# Binding a mitochondrial import translocase subunit

The target is a mitochondrial import inner membrane translocase subunit from jawed vertebrates.

Target sequence: MAELGEADEAELQRLVAAEQQKAQFTAQVHHIIELCWDKCVEKPRNRLDSRTENCLSSCVDRFIDTALAITSRFAQIVQKGGQ

Starting binder, an 88-residue helical miniprotein: DSFFERMALRAGSPGGKKYRRLALAFYIMAYKKLAKAIEELMKGMDPEEDEEIIEELGTLADFLDELIEEAEEELEVVEAMIAAEKRQ

A model of the two together, with the target as the first chain:
């Protein structure tokens, strides 16, 4: 039988890192959503007019452009870190 | 006044459920846009050279799908609560 203790520790470390990545990703996504909402929605309302909806959609689109640029750089960093 | 309080309203105020419905709809829209953008980014990558990176991005897209499902389930609950208030 292989050295299960070392393989188990490495697997646990990968699982912990994956959970930390999900938490960080979620926090960043929610942060941008909060920024867009605060920028576009002035008061609590039951309905959003079309101008507010367009503001929210445009804000999210700008966020996605930034996330794609960051994601491409993260992909480079992960590949180098894997080496 | 924190954004979290405005977005995750659990209060019994008359407008709170409808405000939360709007916030959930926005969360879902943002998640779906991001998931689609990640999938489009992966299409531009080389499956052989970028395999590990594509796998990691796919994991994030799958996680976004989970967030969407959870948010859509909560939205259905909020919609039901609003509908129950109108049955008078």
């Amino acid at each position: 039988m292989a050295e299960l203790g070392e393989a188990d520790e490495a697997e646990l470390q990968r699982l912990v890192a994956a959970e930390q990545q999900k938490a960080q990703f979620t926090a960043q996504v929610h942060h941008i959503i909060e920024l867009c909402w605060d920028k576009c929605v002035e008061k609590p309302r039951n309905r959003l007019d079309s101008r507010t909806e367009n503001c929210l959609s445009s804000c999210v689109d700008r966020f996605i452009d930034t996330a794609l640029a960051i994601t491409s750089r993260f992909a480079q960093i992960v590949q180098k870190g894997g080496q | 006044d924190s954004f979290f309080e405005r977005m995750a309203l659990r209060a019994g105020s008359p407008g709170g459920k409808k405000y939360r419905r709007l916030a959930l709809a926005f969360y879902i829209m943002a998640y779906k846009k991001l998931a689609k953008a990640i999938e489009e980014l992966m299409k531009g990558m080389d499956p052989e050279e970028d395999e590990e990176i594509i796998e990691e991005l796919g994991t994030l897209a799958d996680f976004l799908d989970e967030l969407i499902e959870e948010a859509e389930e909560e939205l259905e609950v909020v919609e039901a609560m609003i509908a129950a208030e109108k049955r008078q």

The target's site is a hydrophobic helical surface, including Phe25, Ile33, Trp37, Leu56 and Val60, bordered by charged residues and a loop containing Pro44 to Leu48. All structures and binding outcomes here are computed predictions, not measurements. Each candidate makes its swaps in the best design so far.

## The helical face

The first candidate swaps arginine 21 to isoleucine, tyrosine 31 to tryptophan and leucine 64 to asparagine. By the model's reckoning, it binds more weakly, so the start is kept. Binder Trp31 reaches target Ile33 but loses tyrosine's hydrogen bond to target His30, while binder Asn64 sets a polar group against target Phe25. Either could be costly.

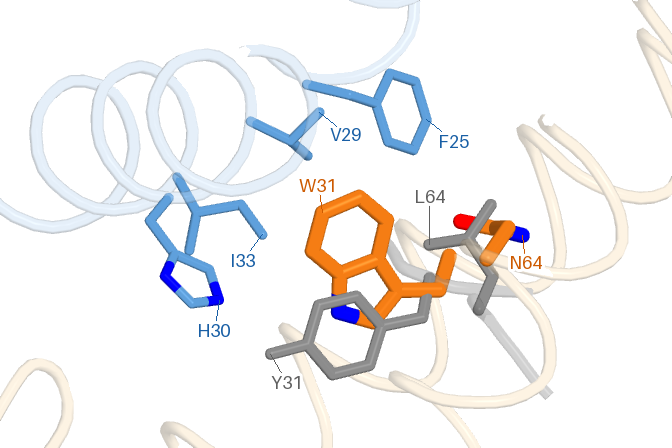
Tyrosine 31 to tryptophan and leucine 64 to asparagine near target Phe25 and His30, with old side chains gray, new ones orange and target residues blue. Here and below, any dashes link polar atoms that lie close in one sampled model; only those that persist from model to model count as bonds in the text.

Swapping phenylalanine 3 to valine, in the first helix, roughly conserves predicted affinity. The ring lies against target Ile33 and Glu34, whereas valine meets target His30. A large side chain seems dispensable here.

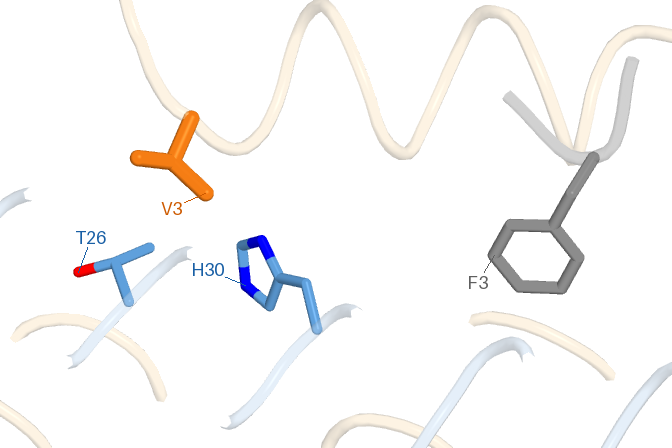
Phenylalanine 3 to valine near target Thr26 and His30, with the old binder overlaid on the new pose.

## The loop beside target Trp37

For leucine 22 to asparagine, in the second helix, the predicted effect is favorable, and the swap is kept. Leucine rests against target Asn46, Arg47 and Leu48. Asparagine retains the Leu48 contact and hydrogen-bonds to the target backbone at Pro44 and Asn46. Loops often expose unpaired backbone groups, which probably suits an amide.

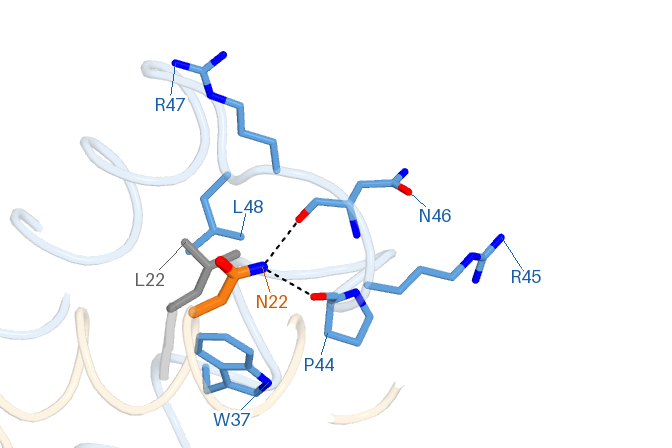
Leucine 22 to asparagine beside target Trp37 and Pro44 to Leu48.

The modeled complex suggests that tyrosine 19 to asparagine loosens binding, so tyrosine stays. Its ring contacts target Trp37 and Pro44, with a hydrogen bond to Trp37, while asparagine hardly reaches either. Binder Asn22 also loses both backbone bonds, and new bonds from binder Lys18 and Arg21 to target Asn46 apparently cannot compensate.

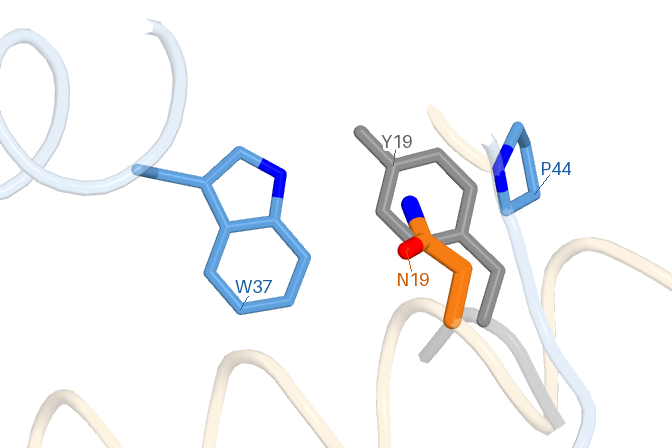
Tyrosine 19 to asparagine beside target Trp37 and Pro44.

## The central hydrophobic patch

The next candidate swaps phenylalanine 3 to threonine, arginine 10 to aspartate and alanine 30 to arginine. It ranks far lower for predicted binding and is dropped. No reliable bound arrangement emerges. Of the three original residues, only Ala30 steadily touches the target in the best design so far, at Ile33 and Val60, where a long, charged arginine probably cannot fit.

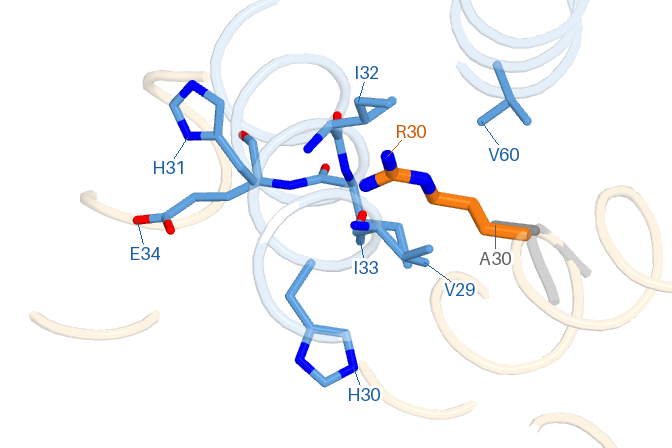
Alanine 30 to arginine, overlaid on the earlier pose near target Ile33 and Val60.

Alanine 23 to threonine, phenylalanine 26 to aspartate and aspartate 50 to serine make a far weaker binder by the model's reckoning, and are discarded. Again, the binder cannot be placed with confidence. Its Ala23 normally meets target Trp37, and its Phe26 nestles among target Ile33, Cys36, Trp37, Leu56 and Val60. Burying a charge there is the likeliest problem.

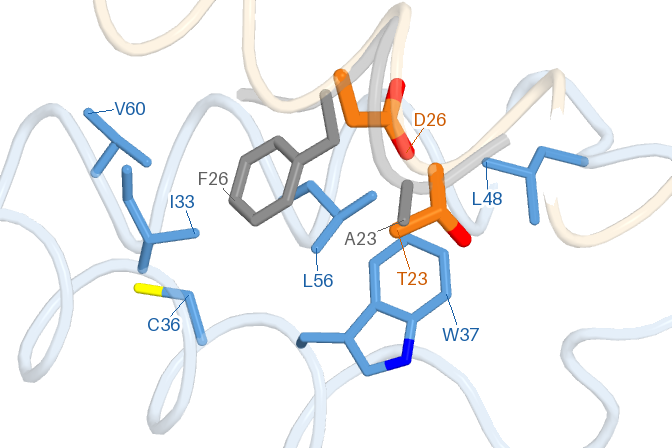
Phenylalanine 26 to aspartate and alanine 23 to threonine, overlaid on the earlier pose near target Ile33, Trp37 and Leu56.

Introduced together, alanine 23 to glycine, phenylalanine 26 to isoleucine and isoleucine 53 to leucine compromise predicted affinity, and none is kept. Binder Gly23 only grazes target Trp37. Binder Ile26 gains target Leu48 but loses Ile33, Cys36 and Val60. These losses may outweigh binder Leu53's new contact with target Ala75.

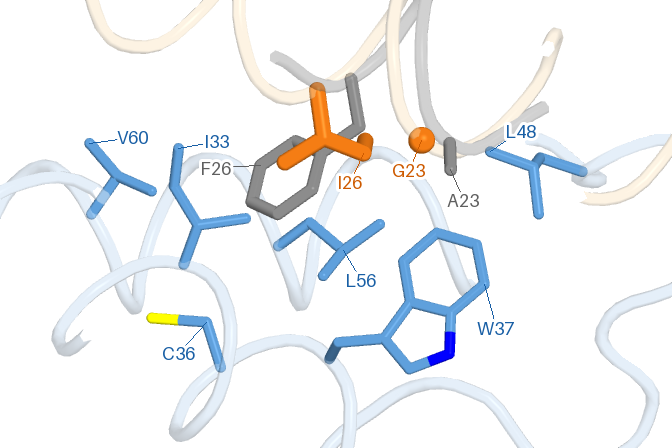
Phenylalanine 26 to isoleucine and alanine 23 to glycine near target Trp37, Leu48 and Leu56.

For phenylalanine 26 to leucine, methionine 29 to valine and glutamate 56 to aspartate, the computed effect is unfavorable, and the candidate is dropped. Binder Leu26 misses target Cys36 and Val60, and Val29 gives up methionine's contacts with target Leu56 and Ser57. Binder position 56 still just brushes target Gln21. The smaller side chains probably underfill the patch.

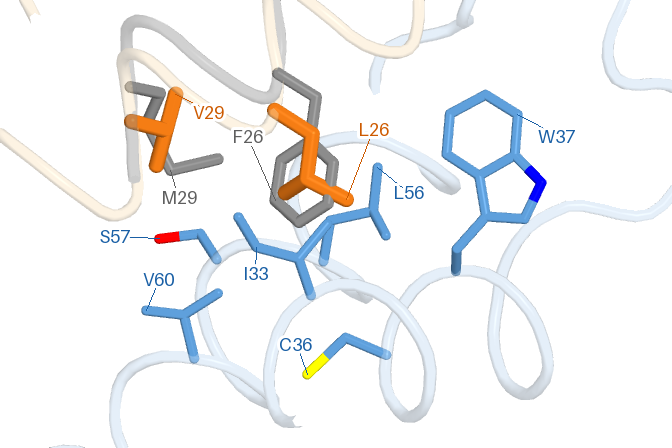
Phenylalanine 26 to leucine and methionine 29 to valine near target Cys36, Leu56, Ser57 and Val60.

## The patch and its flanks

Modeling suggests that methionine 7 to threonine, tyrosine 27 to glutamine and phenylalanine 63 to valine tighten binding, and all are carried forward. In the third helix, Val63 keeps target Lys22 and adds Phe25. Binder Gln27 eases away from target Ile33, and position 7 has no lasting contact either way. Binder Arg6 gains salt bridges to target Glu34 and Asp38, which may help, although binder Asn22 loses its backbone bonds. No single swap can be credited.

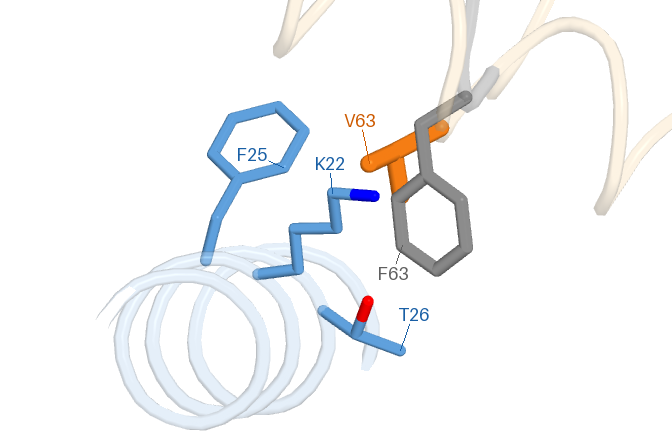
Phenylalanine 63 to valine near target Lys22, Phe25 and Thr26.

With serine 2 to alanine, alanine 23 to lysine and leucine 67 to phenylalanine, the candidate ranks about equally for predicted binding and is not adopted. Binder Lys23 gains a salt bridge to target Glu34 as Arg6 loses its own. Binder Phe67 adds target His30, while Phe3 loses target Ile33 and Trp37. Gains and losses plausibly cancel.

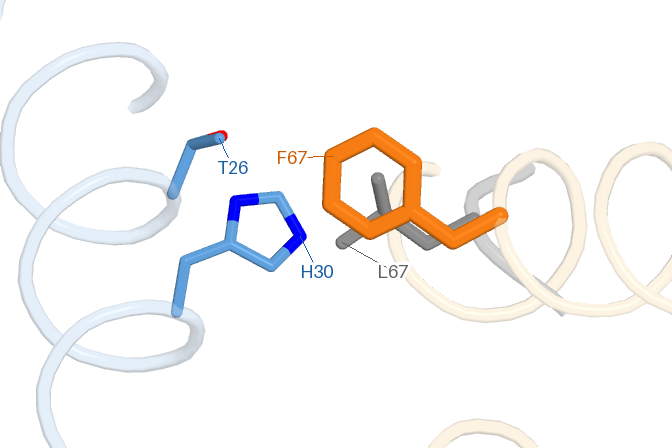
Leucine 67 to phenylalanine near target Thr26 and His30.

Phenylalanine 26 to tyrosine, leucine 60 to histidine and valine 63 to arginine give about as good a binder by the model's reckoning, so the best design so far stands. Binder Tyr26 keeps most of the ring's contacts and hydrogen-bonds to target Ile33's backbone, suggesting that another aromatic fits. Binder His60 still meets target Phe25, and Arg63 adds a hydrogen bond to target Thr26.

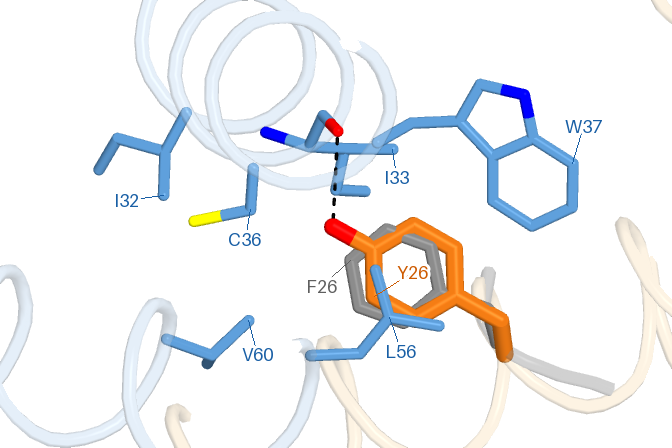
Phenylalanine 26 to tyrosine among target Ile33, Trp37, Leu56 and Val60.

Aspartate 65 to alanine leaves predicted affinity essentially conserved and is not retained. Neither side chain steadily touches the target from this third-helix position, which likely explains the indifference.

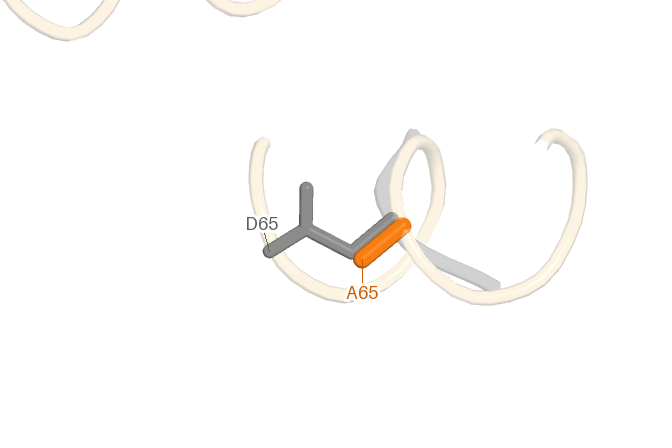
Aspartate 65 to alanine, with no target residue near enough to draw.

For aspartate 1 to tryptophan, methionine 29 to alanine and isoleucine 38 to alanine, the predicted effect is unfavorable, and all are discarded. Binder position 1 still skims target Glu34, position 38 loses a faint touch on target Phe25, and position 29 loses target Leu56 and Ser57. Both candidates that shorten binder Met29 fare worse, suggesting that its reach matters, though neither isolates it.

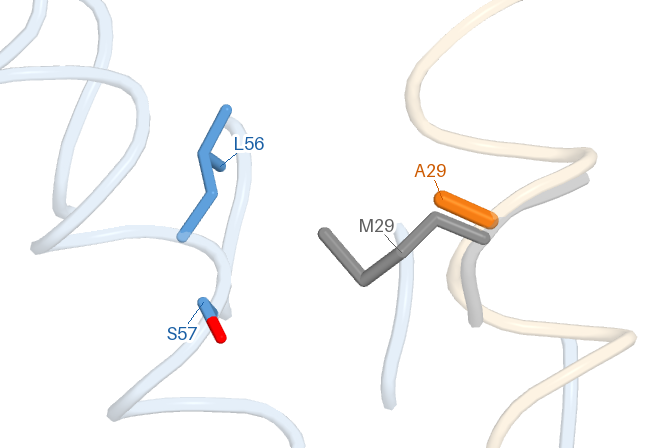
Methionine 29 to alanine near target Leu56 and Ser57.

The modeled complex suggests that leucine 60 to histidine, now alone, hardly changes binding, so leucine stays. Both lie against target Phe25, a contact that apparently tolerates some polarity.

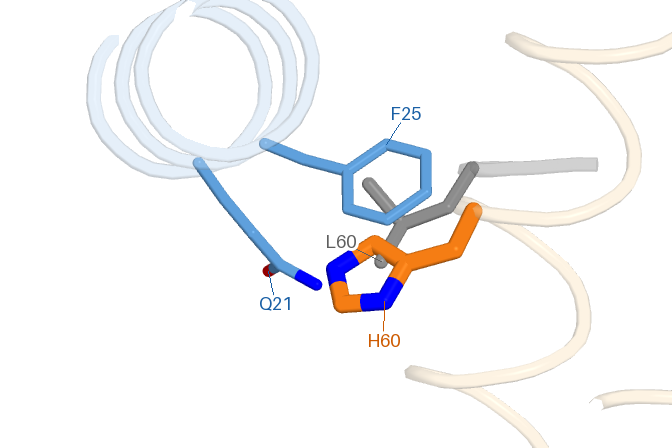
Leucine 60 to histidine near target Gln21 and Phe25.

## The edges of the site

A candidate combining arginine 10 to lysine, tyrosine 19 to asparagine and alanine 25 to glutamate ranks higher for predicted binding and becomes the best design so far. Binder Glu25 forms a salt bridge with target Arg47, where alanine has no stable contact, and position 10 remains unengaged. Binder Asn19 keeps target Pro44 but loses Trp37.

That same asparagine swap is unfavorable alone in the earlier design. Here the salt bridge may offset it, or it may cost less because binder Asn22 has already lost the two bonds at stake then.

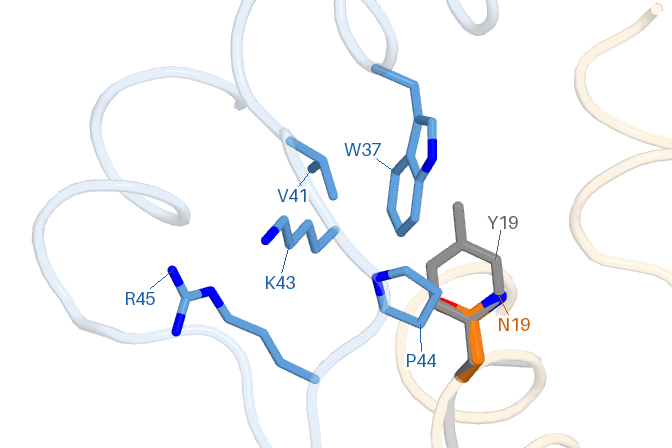
Tyrosine 19 to asparagine near target Trp37, Pro44 and Arg45.

By the model's reckoning, leucine 41 to methionine gives a comparable binder, and leucine is kept. This second-helix position exchanges target Thr71 for Leu68, seemingly an even trade.

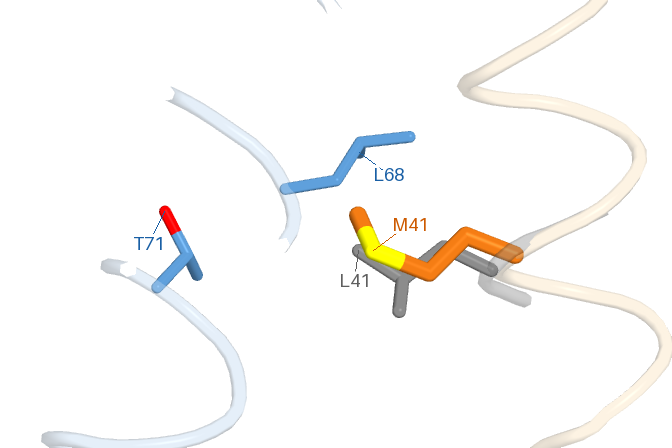
Leucine 41 to methionine near target Leu68 and Thr71.

## The whole interface

The best design overall carries the new residues Thr7, Lys10, Asn19, Asn22, Glu25, Gln27 and Val63. It is predicted to bind far better than the start, with a confidently modeled interface.

Final sequence: DSFFERTALKAGSPGGKKNRRNALEFQIMAYKKLAKAIEELMKGMDPEEDEEIIEELGTLADVLDELIEEAEEELEVVEAMIAAEKRQ

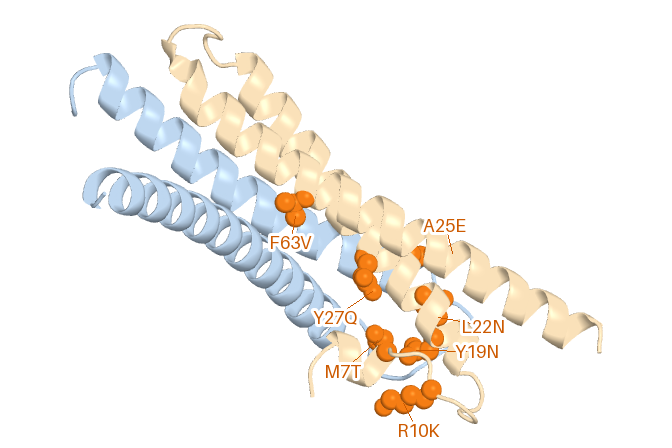
The final complex, with the target pale blue, the binder pale orange and side chains that differ from the start as orange spheres.

At the center, the predictions favor an aromatic ring at binder position 26, a long hydrophobic side chain at 29 and a small one at 30, together covering target Ile33, Trp37, Leu56 and Val60. Alongside, binder Tyr31 hydrogen-bonds to target His30, and binder Leu60 and Leu64 cover target Phe25, with histidine tolerated at 60.

Around the rim, they favor polar partners. Binder Asn22, the only swap to improve the prediction alone, bonds to the target loop's backbone, at Arg45 in the final model. Binder Glu25 pairs with target Arg47, Arg6 with target Glu34 and Asp38, and Lys33 with target Asp61.

Although the evidence comes from combined swaps, the predictions argue against trimming binder positions 26 and 29, and most strongly against placing a charge at 26 or a bulky, charged side chain at 30.